Interviewer: A tyrosine near the C-terminus marks this site on 5-hydroxyisourate hydrolase from Vibrionaceae. The target sequence is: MKLTAALLTLTTVVSTSALADISVHVLDTNKGMPGRNIEVSLYENVGDNWKLIDKQTTDENGRVKKFDFGESLNYRVVFDVKQFFSSQNVDAFYEQIPVDFKIKNKNEHYHIPLLLSPYAYSTYRGN

The starting design, a helical minibinder of 63 residues, is: QNESSVDSPEYKKIMKEFLEEMQNAGPGEIVKVLRKYKKKIKKFYAKNALEFLTYLEETMKNQ

Backbone model:
Amino acid sequence: MKLTAALLTLTTVVSTSALADISVHVLDTNKGMPGRNIEVSLYENVGDNWKLIDKQTTDENGRVKKFDFGESLNYRVVFDVKQFFSSQNVDAFYEQIPVDFKIKNKNEHYHIPLLLSPYAYSTYRGN
Amino acid sequence: QNESSVDSPEYKKIMKEFLEEMQNAGPGEIVKVLRKYKKKIKKFYAKNALEFLTYLEETMKNQ
Repeated sequence: MKLTAALLTLTTVVSTSALADISVHVLDTNKGMPGRNIEVSLYENVGDNWKLIDKQTTDENGRVKKFDFGESLNYRVVFDVKQFFSSQNVDAFYEQIPVDFKIKNKNEHYHIPLLLSPYAYSTYRGN
Repeated sequence: QNESSVDSPEYKKIMKEFLEEMQNAGPGEIVKVLRKYKKKIKKFYAKNALEFLTYLEETMKNQ
């Protein structure tokens, strides 16, 4: 039921567990600033096919604070960095940066940090 | 006016070195590199970068 979540949230208190979601955070190491206004797409793997389940943009602090899980345990976040660099008139090698990961369960928070520059990046498993 | 700003060439050079060290660090070295660079960038009033490094340090320590 597409709107069942709204009905459940009116009557259900789920304040006991930590956030059960996916977050991302981008630091532009070329400038030492947050990676703002970067489009981030979340996919899940269903039957060996990647299905787009959400798309959000990093905020003024370089974050997407919350993506909800889909039904699977295998996810891909794609950072669309092409327009980020081109809008700054920066010549860059990367256009998109995919990060594929597997979650253990949907009761935990999974944080995906991205240290970003035009010709190099790093990502790490976070909580 | 303030030579220690995030617009300075010195700050940008430090952040480039930071990425290089993070890329070369083994898993057990990540927290040490984060702490080193938090100290190095403190004088530049780099609030957003300091918050990023602090958050990343906390997540890496709690593995």

Where does it sit?

Designer: Binder helices 1 and 2 meet that tyrosine, the target's Tyr124, while helix 3 lies across strands carrying the target's Leu27, Pro113 and Leu115. Every structure here, and every gain, loss or retention of binding, is computed rather than measured.

Interviewer: Binder Asn48, in helix 3, rests on target Pro34. Would you keep p.Asn48Tyr or drop it?

Designer: Keep it; predicted binding improves, and this becomes the working design. Tyr48 covers target Met33 as well as Pro34, and its ring probably suits that nonpolar pair better than a small amide. Binder Tyr11 and Lys12 also gain hydrogen bonds to the target backbone.

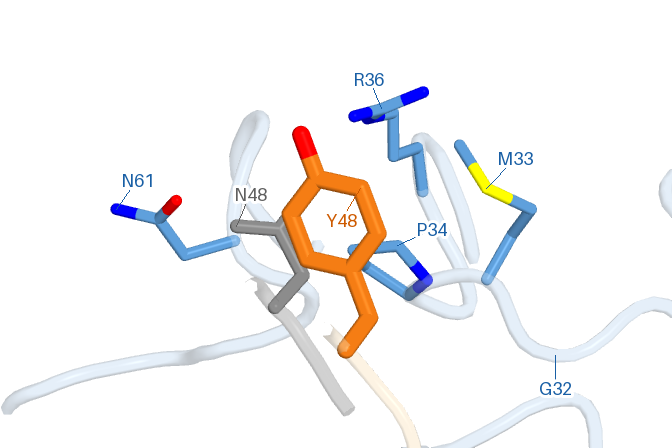
The p.Asn48Tyr mutation, old side chain gray and new orange, with target residues including Met33 and Pro34 in blue. Here and below, any dashes link polar atoms that lie close in one sampled model; the discussion ignores those that don't recur across predictions.

Interviewer: The binder's terminal Gln63 now grazes target Arg125, Gly126 and Asn127. How does p.Gln63Thr stack up against the working design?

Designer: Roughly level in predicted binding, so Gln63 stays. Threonine makes no lasting contact, and there is apparently little to lose.

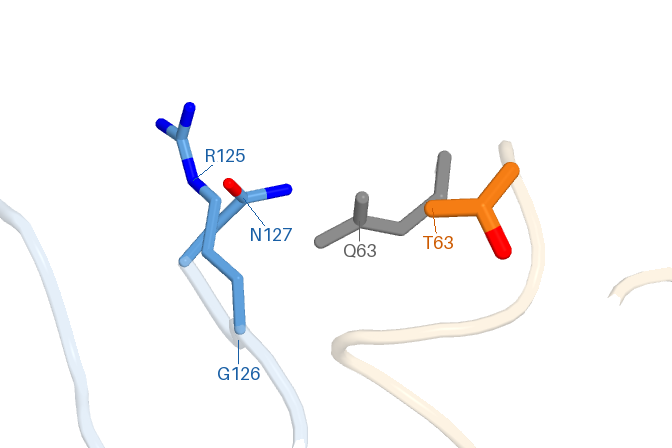
The p.Gln63Thr mutation beside target Arg125, Gly126 and Asn127.

Interviewer: True or false: p.Gln63Ile, replacing that same loosely placed glutamine, costs binding.

Designer: False; binding is predicted to hold, and the working design is unchanged. Isoleucine leans on target Asn127, but contact between two chain ends may be worth little.

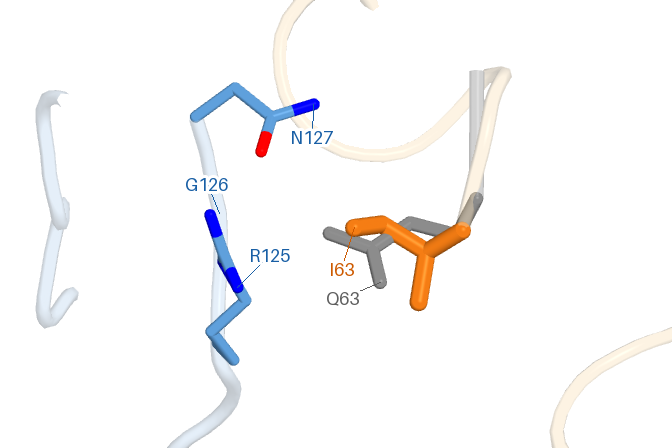
The p.Gln63Ile mutation beside target Arg125, Gly126 and Asn127.

Interviewer: Binder Thr59, in helix 3, touches target Gly126. Keep p.Thr59Glu or drop it?

Designer: Keep it; modelled binding improves, so it joins the working design. Glutamate retains that contact and reaches target Asn127, hydrogen bonding to its backbone. Its reach may help, as may its negative charge near the target's Arg125.

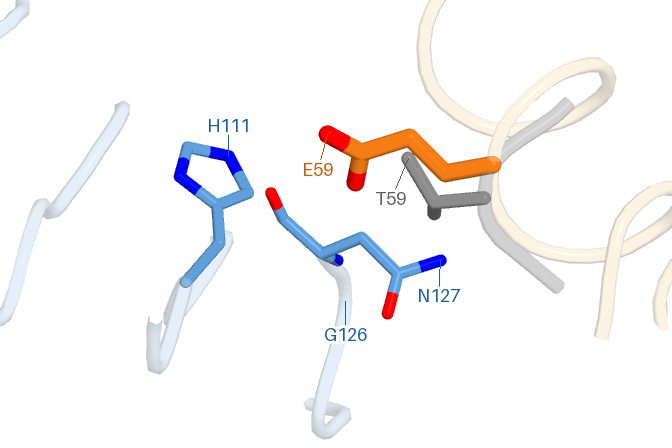
The p.Thr59Glu mutation with target His111, Gly126 and Asn127.

Interviewer: In helix 1, binder Met15 lies against target Thr29. How does p.Met15Asn compare?

Designer: Far behind the working design in predicted binding. Asparagine still touches Thr29 and even hydrogen bonds to it, while binder Tyr11 loses its packing against target Gly32. A polar bond seems a poor substitute for methionine's nonpolar bulk.

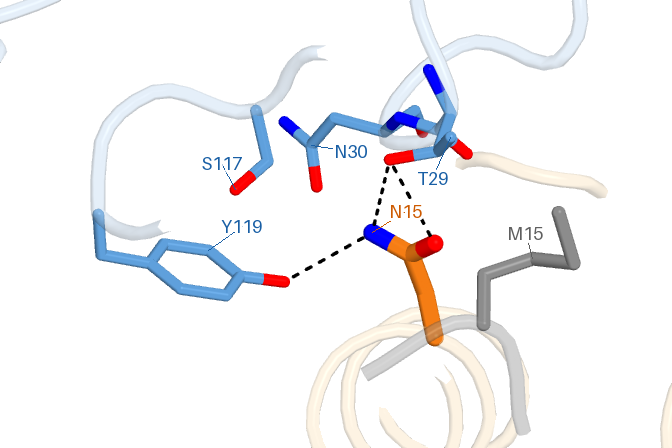
The p.Met15Asn mutation with target Thr29, Asn30, Ser117 and Tyr119.

Interviewer: Binder Gln23, also in helix 1, hydrogen bonds to the backbone of target Tyr121. True or false: p.Gln23Arg costs binding.

Designer: False; computed binding is retained, though without a gain Gln23 stays. Arginine makes the same bond, suggesting that either long polar side chain can serve.

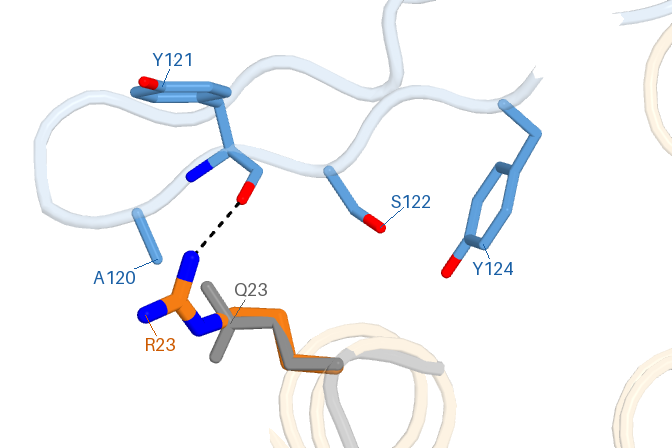
The p.Gln23Arg mutation with target Ala120, Tyr121, Ser122 and Tyr124.

Interviewer: Binder Lys12 hydrogen bonds from helix 1 to the backbone of target Asn30. Would you keep p.Lys12Gln?

Designer: Drop it; predicted binding suffers. Glutamine only brushes target Asn30 and Tyr119, and the bond disappears, plausibly because the side chain is shorter and uncharged.

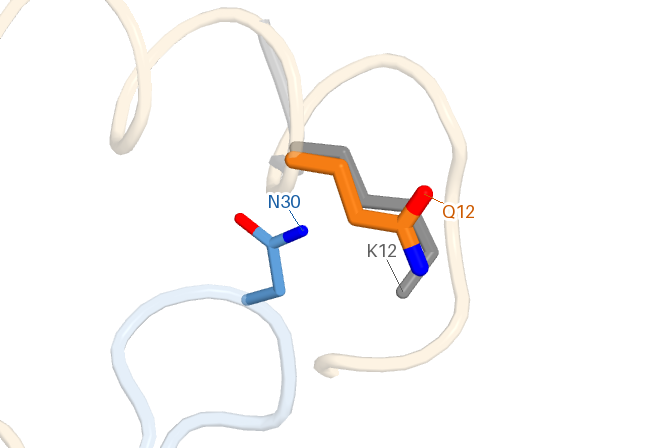
The p.Lys12Gln mutation beside target Asn30.

Interviewer: Binder Leu19, in helix 1, nestles among target Thr29, Leu115 and Ala120. Where does p.Leu19Lys stand against the working design?

Designer: Far behind, by prediction. Lysine keeps Thr29 and hydrogen bonds to target Asn30, but leaves Leu115 and Ala120. Binder Tyr11, Lys12 and Gln23 also lose their existing bonds to the target backbone. A charge probably fits badly in this nonpolar patch and unsettles the helix's other contacts.

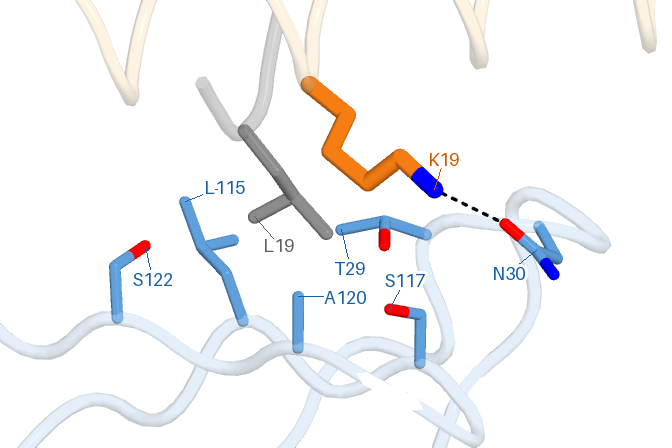
The p.Leu19Lys mutation with target Thr29, Asn30, Leu115 and Ala120.

Interviewer: From helix 3, binder Phe52 spans target His25, Val26, Leu27, Pro113 and Leu115. True or false: p.Phe52Met costs binding.

Designer: True, the model loses binding. Methionine holds the target's His25 to Leu27 stretch but misses Pro113 and Leu115. Bridging both strands seems to take a broad ring, beyond simple hydrophobicity.

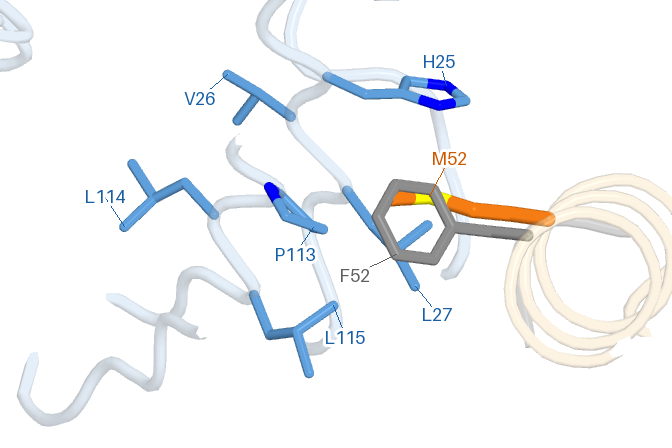
The p.Phe52Met mutation with target His25, Leu27, Pro113 and Leu115.

Interviewer: Binder Ala49, in helix 3, sits against target Leu27. Keep or drop p.Ala49Gln?

Designer: Drop it; predicted binding suffers badly. The variant cannot be placed reliably on the target, so its contacts are unknown. Glutamine may simply be too large for the space.

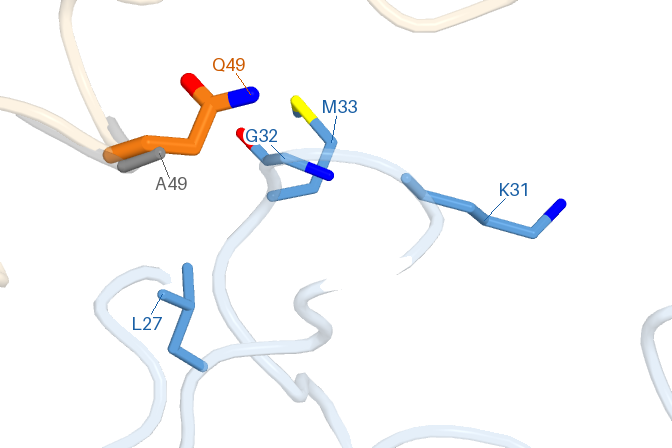
The p.Ala49Gln variant laid onto the earlier design's pose, with target Leu27, Lys31, Gly32 and Met33.

Interviewer: Binder Ile30, in helix 2, contacts target Tyr124. How does p.Ile30Val stack up?

Designer: Roughly level in the predictions, so Ile30 remains. The shorter valine only skims the ring, which suggests this particular contact contributes little.

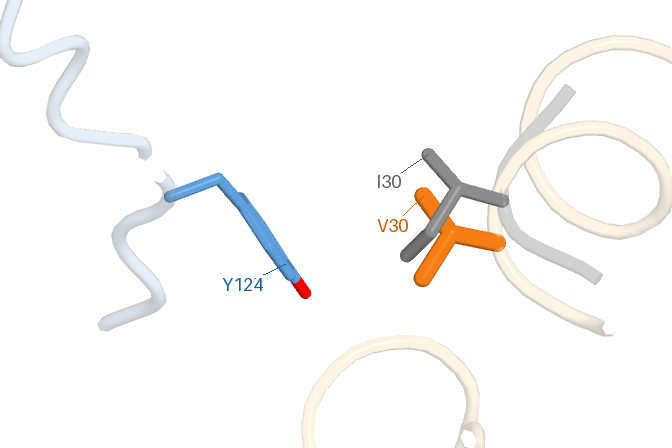
The p.Ile30Val mutation beside target Tyr124.

Interviewer: Binder Gln63 at this point just grazes target Asn127. True or false: p.Gln63Met costs binding.

Designer: False; expected binding is about the same, and Gln63 stays. Methionine settles against target Arg125, but as with isoleucine, a new contact from the presumably mobile tail brings no clear benefit.

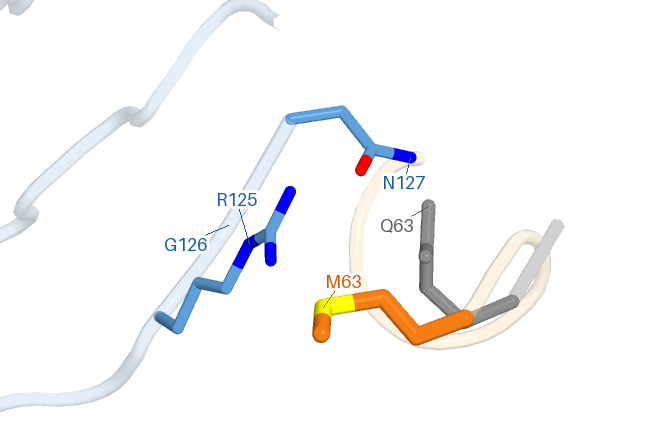
The p.Gln63Met mutation beside target Arg125, Gly126 and Asn127.

Interviewer: Binder Glu59 touches target Gly126 and Asn127, hydrogen bonding to the latter's backbone. Would you keep p.Glu59His?

Designer: Drop it; computed binding falls. Histidine also hydrogen bonds to the Asn127 backbone but loses the packing. Since glutamate outdoes both threonine and histidine, its shape or charge probably matters more than that bond alone.

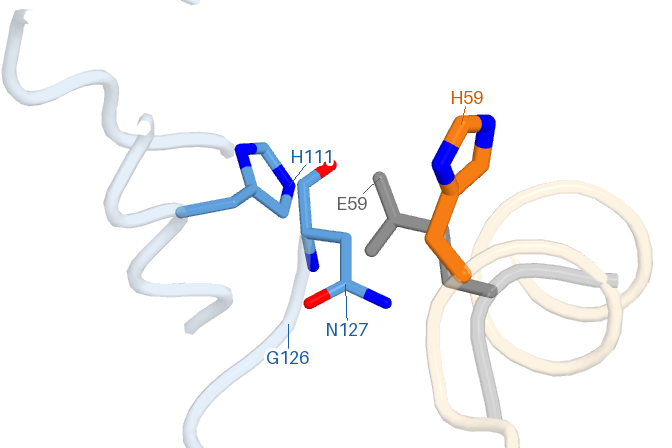
The p.Glu59His mutation with target His111, Gly126 and Asn127.

Interviewer: Back to binder Phe52, bridging the target strands that carry Leu27 and Leu115. How does p.Phe52Ser compare with the working design?

Designer: Behind it in predicted binding. Serine hydrogen bonds to target His25 and touches Leu27, but gives up Val26, Pro113 and Leu115. As with methionine, lost coverage is the likely cause.

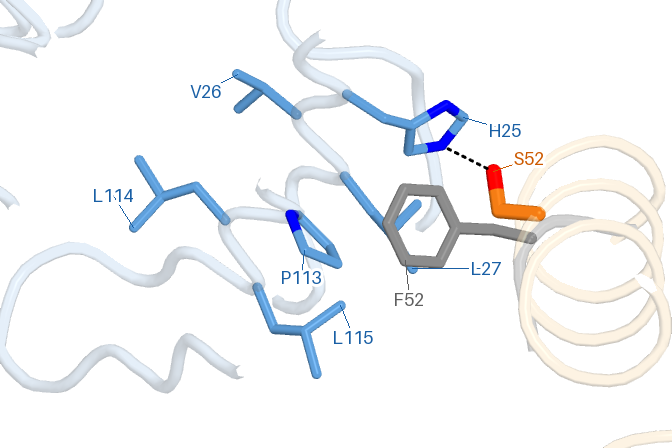
The p.Phe52Ser mutation with target His25, Leu27, Pro113 and Leu115.

Interviewer: Binder Phe18, in helix 1, presses on target Leu115. True or false: p.Phe18Leu costs binding.

Designer: True, a loss is predicted. Leucine still reaches Leu115, so that contact alone doesn't explain it. Neighbouring binder Leu19 loses target Thr29 and Ala120, hinting that the ring supports the packing around it.

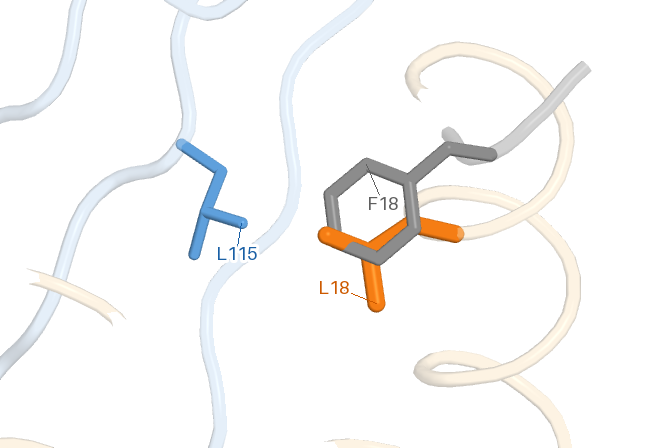
The p.Phe18Leu mutation beside target Leu115.

Interviewer: Binder Tyr55, in helix 3, lies against target His111. Keep p.Tyr55Glu or drop it?

Designer: Keep it; predicted binding improves, and it enters the working design. Glu55 forms a salt bridge with the target's Arg63. Pairing those opposite charges apparently outweighs losing both the His111 contact and binder Glu59's hold on target Asn127.

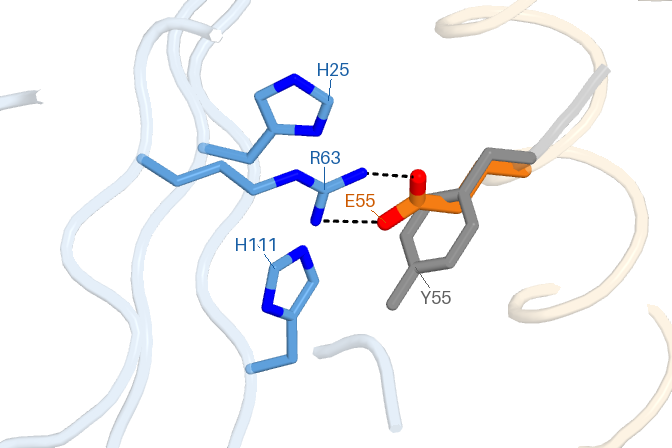
The p.Tyr55Glu mutation with target His25, Arg63 and His111.

Interviewer: Binder Ala49 still rests on target Leu27. How does p.Ala49Asn stack up?

Designer: Far behind the working design in modelled binding. The binder shifts on the target, and asparagine leaves Leu27 and merely brushes target Gly32. Together with the glutamine variant, this suggests a tight spot that rejects larger polar side chains.

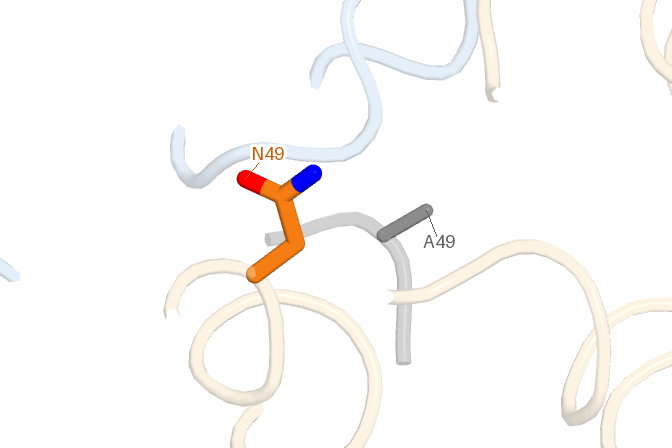
The p.Ala49Asn mutation, with the old binder laid onto the new pose and no target residue close enough to draw.

Interviewer: Which design comes out best overall?

Designer: The one carrying p.Asn48Tyr/p.Tyr55Glu/p.Thr59Glu, which has a confidently modelled interface and is predicted to bind far better than the start. Its sequence is: QNESSVDSPEYKKIMKEFLEEMQNAGPGEIVKVLRKYKKKIKKFYAKYALEFLTELEEEMKNQ

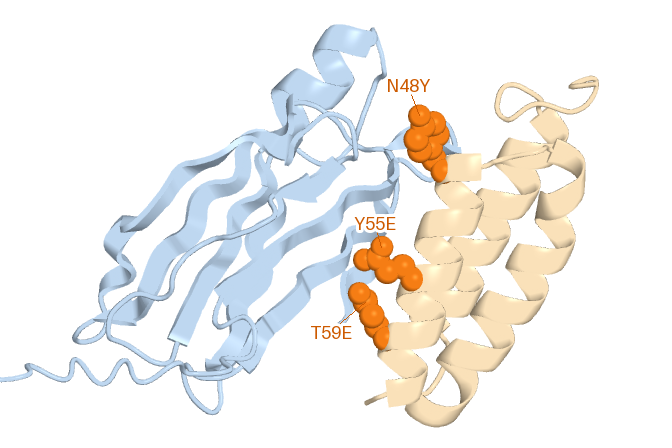
The final complex, target pale blue and binder pale orange, with the p.Asn48Tyr/p.Tyr55Glu/p.Thr59Glu side chains as orange spheres.

Interviewer: So what does this target want from a binder?

Designer: The predictions favor a nonpolar centre. Binder Phe52 bridges the target strands, Phe18 and Leu19 cover target Leu115, Met15 meets target Thr29, and little Ala49 fits against target Leu27. Around that centre, they favor the binder's aromatic Tyr48 over target Met33 and Pro34, acidic Glu55 facing target Arg63, Glu59 beside target Gly126, and lysine over glutamine at binder position 12.

Binder positions 23, 30 and 63 tolerate the substitutions tried. What the predictions argue against is giving up the rings at 18 and 52 and, most strongly, putting polar or charged side chains at 15, 19 or 49, even where a new hydrogen bond is on offer.